A helical surface rich in lysine and arginine poses a double problem for a binder, which must cover the exposed nonpolar side chains while accommodating the charges around them. Small ribosomal subunit protein bS20 from Acaryochloris marina presented such a surface to a nanobody.

Target sequence: MANIKSAKKRILIAERNRLQNKAYKSAIKTFTKRFQAAVDDYKSNPSDDQLAAIQNEMSVTYSKIDKAVKVGVFHRNTGARKKAGLARILKAAT

Starting nanobody: QVQLVESGGGLVQAGGSLRLSCAASGSLSSDAIIGWYRQAPGKQRELVAAILLRGPAVYADSVKGRFTLSRDNAKNTVYLQMNSLKPEDTAVYYCNVMDEPEYWGQGTQVTVSS

Computed backbone of the complex, before any changes:
């Protein structure tokens, strides 16, 4: 009987974790798209203002990835891989 | 520091609607992830919806289609529109900044009578 109550609690905790994971993953997807759009704008019309915008979007996206790793949404290796992907996109465009 | 103030709670009949507001005082990043949590008596606090900068909102299955998040960046405010309310929606509703540093409001009571 105690195991049934514990199993119900684990199901509720998993459901809450699933939504929190979805919130962070959705945020990272959105900011990655903003970063890519900023890079595309720079490639079409280079300027110091556009380069600063790219760097700002990259910094914000890195922060969201780091928070997601801290709260357990991603393993640290997954976080590192996502950040390396952003860095490759920037390097290829500049 | 940031202070979050919830408002718009109250007593409403089942099937009714309420709009909650979360107003931030101080420097709130336009890139912040804002979550709405609720806690019913004797229950653990649960995330029901979260919103990103002009991005898509995410919703718990229990509120999807009934609750809608929106954000007014000029007023530094996030809104939770709650339609087709049910007695099981009765809870204290909290807004929260899900980033670092994390901030919580004091909560607003929503009571749905049958």

All structures here were predicted, and every outcome was computed from their interfaces rather than measured. Numbering is sequential along each chain and follows no antibody scheme.

At the start, the nanobody's CDR1 placed Asp31 against the target's Phe31, Arg34, Val60 and Lys64. Framework Leu47 and CDR2 Val58 covered target Leu19, while Asp99 and Glu100 in CDR3 formed salt bridges with target Lys64 and Lys67, respectively. This design was the first running best.

The first candidate, Ser29Glu in CDR1, underperformed in silico. Ser29 had made no lasting contact with the target, and the mutant could not be placed reliably, so the contacts offered no explanation.

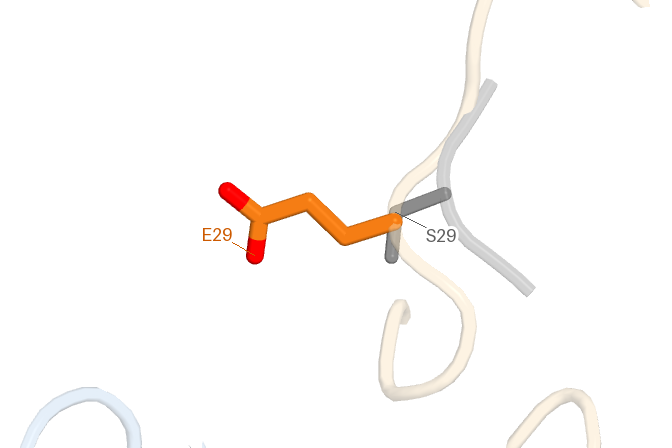
Ser29Glu is overlaid on the earlier pose with no target residue near enough to draw; close-ups show old side chains in gray, new ones in orange and target residues in blue. Here and below, any dashes link polar atoms that lie close in one sampled model; the discussion ignores those that don't recur across predictions.

Met98Leu in CDR3 was predicted to diminish binding. Methionine had rested against target Tyr24 and shared a backbone hydrogen bond with it. No dependable pose emerged to show what the shorter, branched leucine did instead.

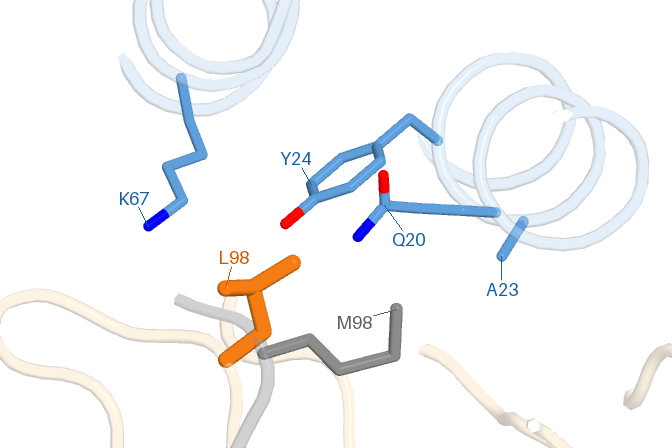
Met98Leu is overlaid on the earlier pose beside target Gln20, Ala23, Tyr24 and Lys67.

Combining Ala32Thr and Ile33Val in CDR1 with Leu53Thr and Tyr59Asp in CDR2 was predicted to be deleterious. Of the replaced residues, only Ile33 had been substantially engaged, lying against target Tyr24, Ala27 and Lys64. Shortening it may have loosened that fit, but the pose was uncertain and no mutation was isolated. The starting design remained the running best.

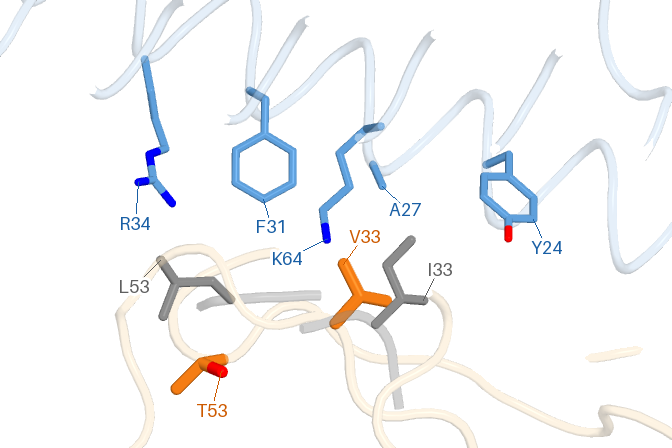
Ile33Val and Leu53Thr are shown with target Tyr24, Ala27, Phe31, Arg34 and Lys64.

With Leu52Ala, Pro56Gly and Tyr59Ile in CDR2 and Glu100Pro in CDR3, the modelled interface improved. The pose shifted, and position 100 exchanged its salt bridge to target Lys67 for packing against Lys70 and Val71, which suits proline's nonpolar ring. Ala52 still met target Ala27, Gly56 made a backbone hydrogen bond to target Ser26, and Ile59 stayed peripheral. Some contacts were lost, including the hydrogen bond between binder Met98 and target Tyr24. The credit could not be divided, and all four mutations were carried forward.

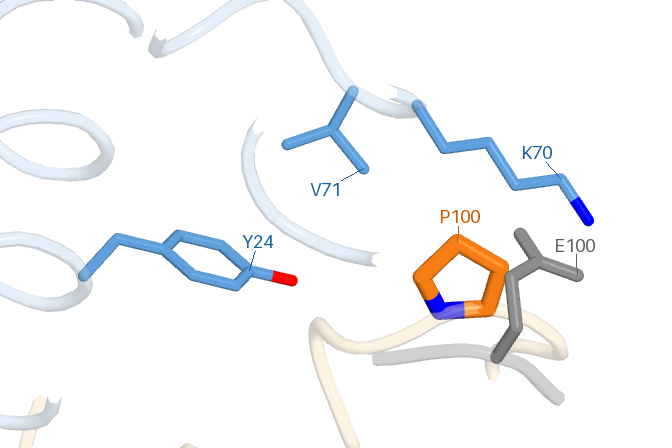
Glu100Pro is shown near target Tyr24, Lys70 and Val71, with the old binder overlaid on the new pose.

Asp31Asn was predicted to destabilize the complex severely. In the running best, this CDR1 aspartate lay against target Phe31 and held target Lys64 through a salt bridge and a backbone hydrogen bond. Asparagine is similar in shape but neutral, so the loss of a reliable pose suggested that the charge mattered.

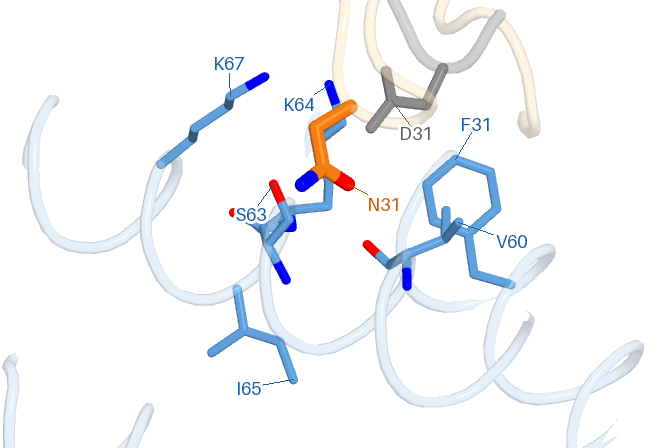
Asp31Asn is overlaid on the earlier pose among target Phe31, Val60, Ser63, Lys64 and Lys67.

The CDR3 mutation Asp99Thr underperformed by a wide margin in silico. Aspartate had hydrogen-bonded to target Tyr24, paired with Lys64 and leaned on Lys67. Threonine can form hydrogen bonds but no salt bridge, a likely reason that the mutant found no convincing placement.

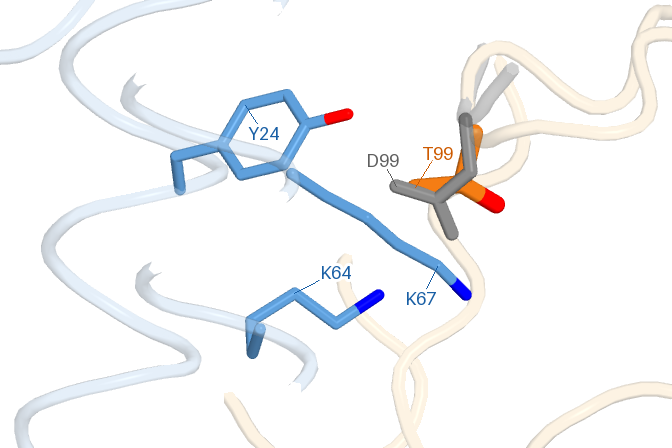
Asp99Thr is overlaid on the earlier pose beside target Tyr24, Lys64 and Lys67.

A candidate carrying Asp31Tyr, Arg54Val, Gly55Arg and Asp99Arg was predicted to be strongly deleterious. It removed the acidic partners of target Lys64, put a positive charge in place of one, and gave up the salt bridge from binder Arg54 to target Glu57. Any of these changes could have left the pose unresolved.

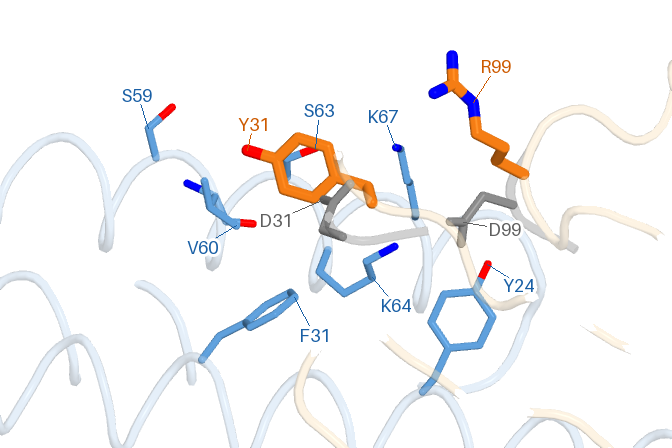
Asp31Tyr and Asp99Arg are overlaid on the earlier pose near target Tyr24, Phe31, Lys64 and Lys67.

Under Ile33Val, Val58Thr, Asp99Ser and Pro100Leu, the modelled interface deteriorated. The nanobody adopted a different pose, with Val33 on target Arg16, Leu19 and Gln20, and Leu100 on target Lys9, Leu12 and Ile13. This packing nearer the target's amino terminus apparently did not repay the loss of Asp99's polar bonds and Val58's cover of target Leu19 and Ala23.

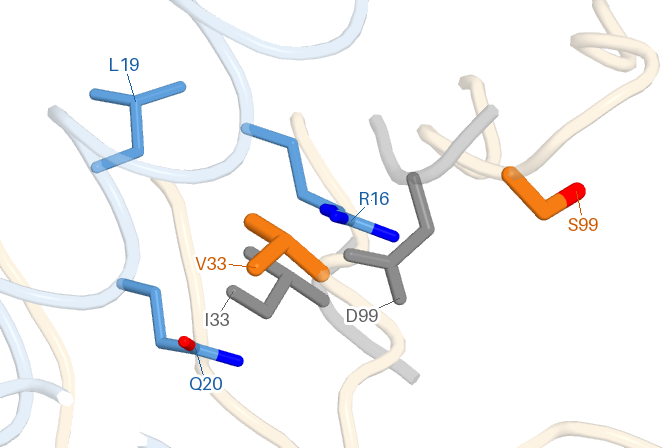
Ile33Val and Asp99Ser are shown with target Arg16, Leu19 and Gln20, with the old binder overlaid on the new pose.

Together, Arg54Gln, Gly55Ser, Ile59Tyr and Asp99Phe were predicted to diminish binding greatly. No trustworthy pose remained. Neutral residues at binder positions 54 and 99 could not maintain the salt bridges to target Glu57 and Lys64, and losing Asp99 alone had already been costly.

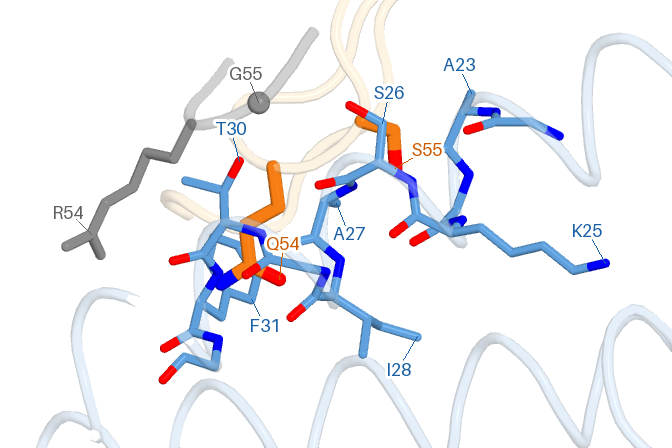
Arg54Gln and Gly55Ser are overlaid on the earlier pose along the target stretch from Lys22 to Thr32.

The pairing of Ser29Glu with Met98Leu outperformed the running best in silico. Glu29 formed a salt bridge with target Lys67, and Leu98 touched both Gln20 and Tyr24 of the target, where methionine in this pose had reached only Gln20. Binder Asp99 also gained a salt bridge to Lys67, while framework contacts with target Leu12, Glu15 and Arg16 fell away. Each mutation had underperformed alone in the starting design, so either the shifted pose made them useful or they needed each other. Both were kept.

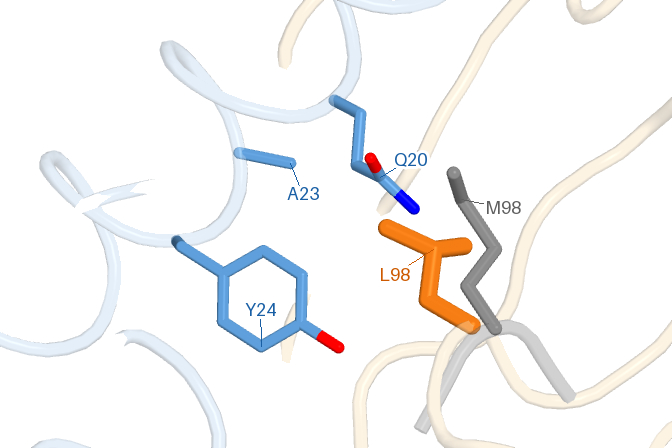
Met98Leu is shown beside target Gln20, Ala23 and Tyr24.

Ser30His, Gly56Asp, Val58Leu and Ile59Phe were jointly predicted to destabilize the complex markedly. Val58 had fitted against target Leu19, Lys22 and Ala23, while the other three only grazed the surface. Every replacement was larger, so crowding was plausible, though the model was too uncertain to locate it.

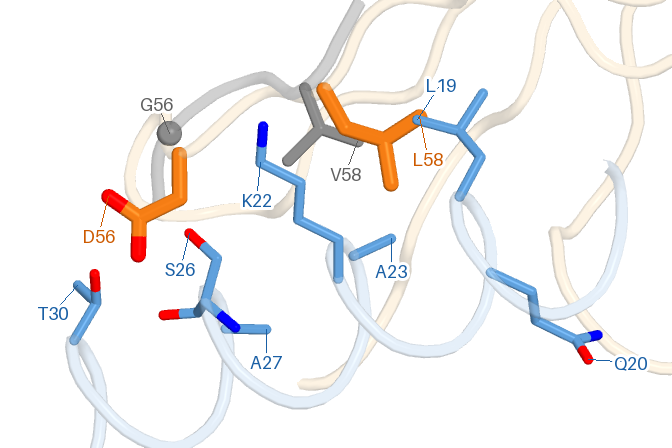
Val58Leu and Gly56Asp are overlaid on the earlier pose near target Leu19, Lys22, Ala23, Ser26 and Thr30.

Asp31Tyr with Asp99Gly underperformed heavily in silico. By this stage each aspartate paired with both Lys64 and Lys67 of the target. Removing the carboxylates presumably left those lysines poorly compensated, and no well-defined complex was predicted.

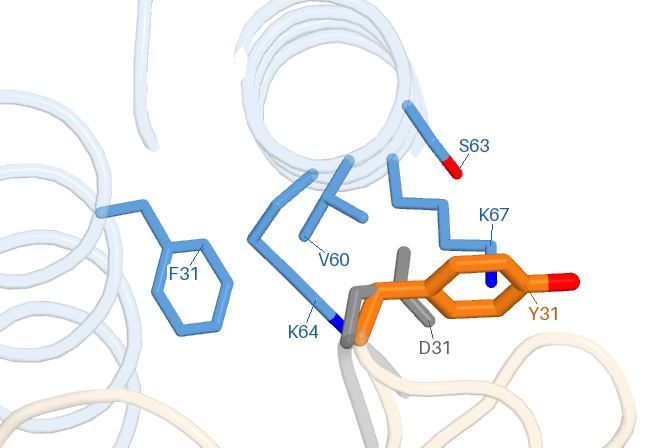
Asp31Tyr is overlaid on the earlier pose among target Phe31, Val60, Ser63, Lys64 and Lys67.

In CDR2, Ala52His was predicted to be highly deleterious. Alanine now only brushed target Ala27, whereas histidine pressed against Ala27 and Thr30, and binder Arg54 gained packing against target Arg34. The added contacts did not explain the decline, although a bulky polar ring may have been costly to fit so close to the helix.

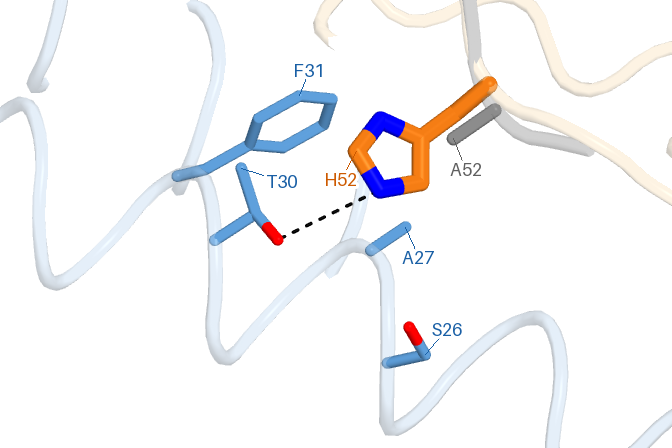
Ala52His is shown with target Ser26, Ala27, Thr30 and Phe31.

In CDR3, Glu102Gln was predicted to boost binding. Neither residue engaged the target consistently, but binder Leu98 gained a backbone hydrogen bond to target Tyr24. The effect was therefore probably indirect, perhaps a small adjustment of the loop. This candidate became the running best.

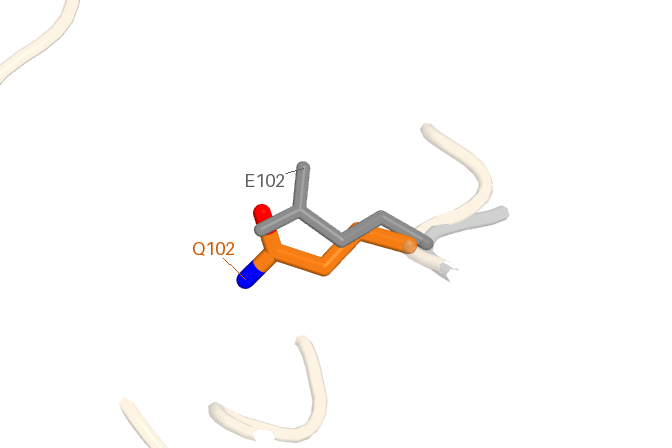
Glu102Gln is shown with no target residue near enough to draw.

When Arg54Gln was combined with Gly55Met, the modelled interface deteriorated sharply. Despite lying near the like charge of target Arg34, binder Arg54 had made a backbone hydrogen bond to it, rested on target Phe31 and paired with target Glu57. Either losing that ion pair or adding bulk at the neighbouring glycine could explain why the pose became unreliable.

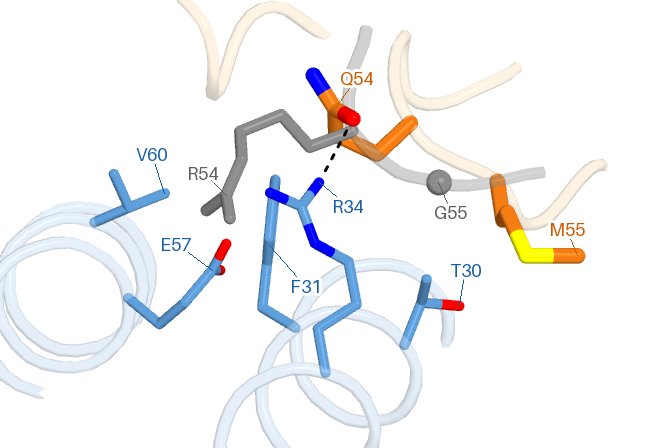
Arg54Gln and Gly55Met are shown with target Thr30, Phe31, Arg34, Glu57 and Val60.

The set Glu29Pro, Ile33Leu, Ala52Asn and Pro100Ser was predicted to diminish binding substantially. Binder positions 29 and 100 let go of target Lys67 and Val71, and Leu33 kept only target Tyr24 from isoleucine's broader patch. The hydrogen bonds from CDR3 to Tyr24 also disappeared. A new contact between Asn52 and target Phe31 was evidently too little compensation.

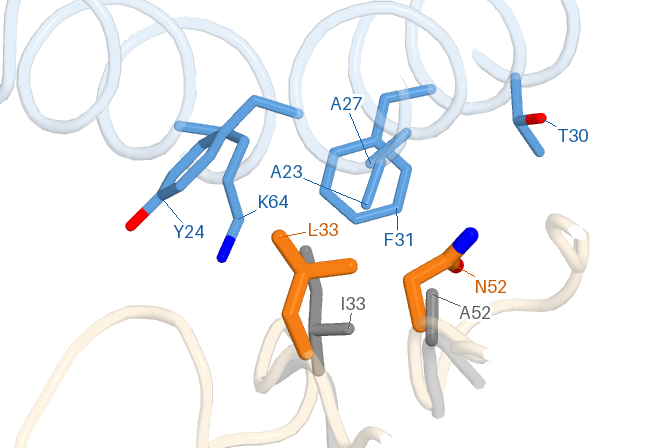
Ile33Leu and Ala52Asn are shown with target Ala23, Tyr24, Ala27, Thr30, Phe31 and Lys64.

A candidate with Glu29Lys, Asp31Tyr, Ile59Leu and Leu98Ile greatly underperformed in silico. Neither Lys29 nor Tyr31 held on to the target, and Ile98 stayed against target Tyr24 without the backbone hydrogen bond. Replacing CDR1's acids opposite target Lys64 and Lys67 seemed the likeliest cause, though it was not isolated.

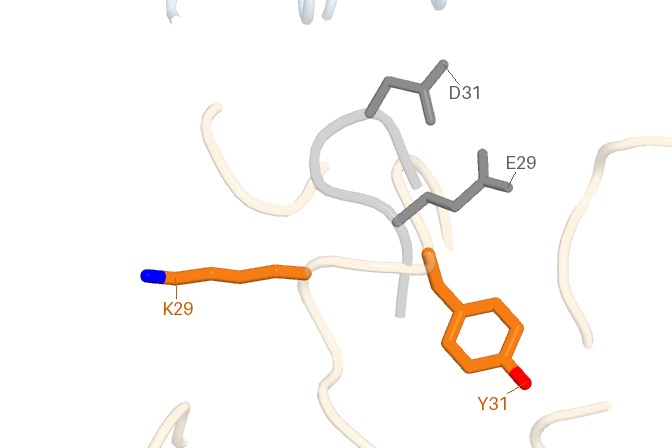
Asp31Tyr and Glu29Lys are shown with the old binder overlaid on the new pose and no target residue within drawing distance.

Ser30Thr, Arg54Lys, Gly55Glu and Leu98Asn were predicted to destabilize the complex considerably. In a different pose, Glu55 lay against target Leu19, Lys22 and Ala23, the patch previously covered by binder Val58. Lys54 retained a positive charge but found no regular partner, and polar Asn98 merely skimmed target Tyr24. The rearrangement obscured the individual effects.

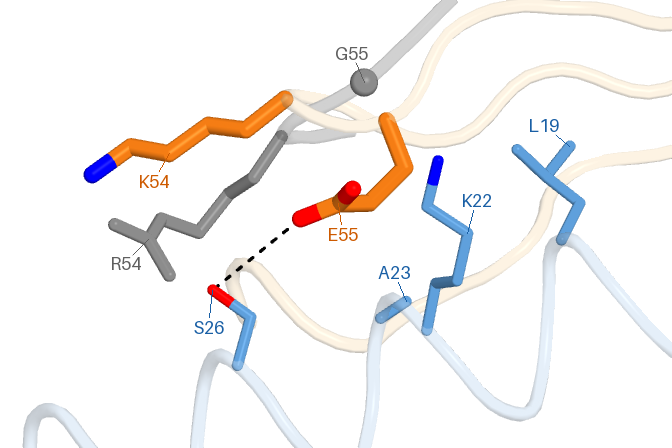
Arg54Lys and Gly55Glu are shown near target Leu19, Lys22, Ala23 and Ser26, with the old binder overlaid on the new pose.

With Gly56Lys in CDR2, the modelled interface deteriorated steeply. Glycine had only lightly touched target Thr30, and lysine made a backbone hydrogen bond to target Ser26. Elsewhere, however, binder Leu47 lost target Gln20, binder Leu98 lost its hydrogen bond to target Tyr24, and binder Asp61 approached the like charge of target Glu15. The local gain seemed to come at the expense of the wider fit.

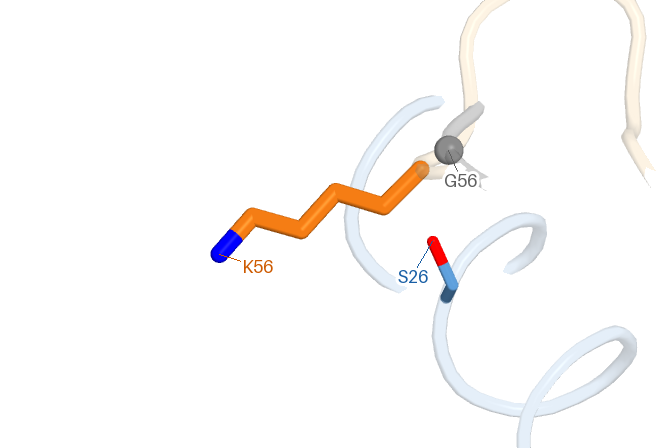
Gly56Lys is shown beside target Ser26, with the old binder overlaid on the new pose.

The best design overall was thus the one completed by Glu102Gln, which also carried Ser29Glu, Leu52Ala, Pro56Gly, Tyr59Ile, Met98Leu and Glu100Pro. It far outperformed the starting nanobody in silico, and its interface was predicted with confidence.

Final sequence: QVQLVESGGGLVQAGGSLRLSCAASGSLESDAIIGWYRQAPGKQRELVAAIALRGGAVIADSVKGRFTLSRDNAKNTVYLQMNSLKPEDTAVYYCNVLDPPQYWGQGTQVTVSS

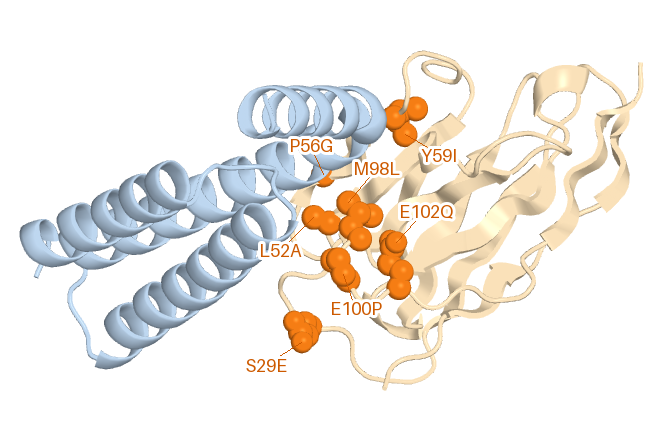
The whole final complex is shown with the target in pale blue, the binder in pale orange and the side chains that differ from the start as orange spheres.

Above all, the predictions favored carboxylates facing target Lys64 and Lys67. Aspartates at binder positions 31 and 99 had the clearest support, and Glu29 joined them in the shifted pose when introduced with Leu98. Beside this charged region, the models favored aliphatic side chains along the target helix: Ile33 over target Ala23, Tyr24 and Ala27, Leu98 against Tyr24, and Leu47 and Val58 around target Leu19. Binder Arg54 reaching target Phe31 and Glu57, and Pro100 resting on target Val71, completed the interface, although both positions were varied only in combinations. Away from the contact surface, glutamine was preferred to glutamate at binder position 102.

The predictions disfavored neutral or positive replacements for the binder's aspartates at 31 and 99, and larger residues in place of its Ala52, Gly56 and, less certainly, Gly55. Small side chains were preferred in that part of CDR2, even where a larger one added a contact.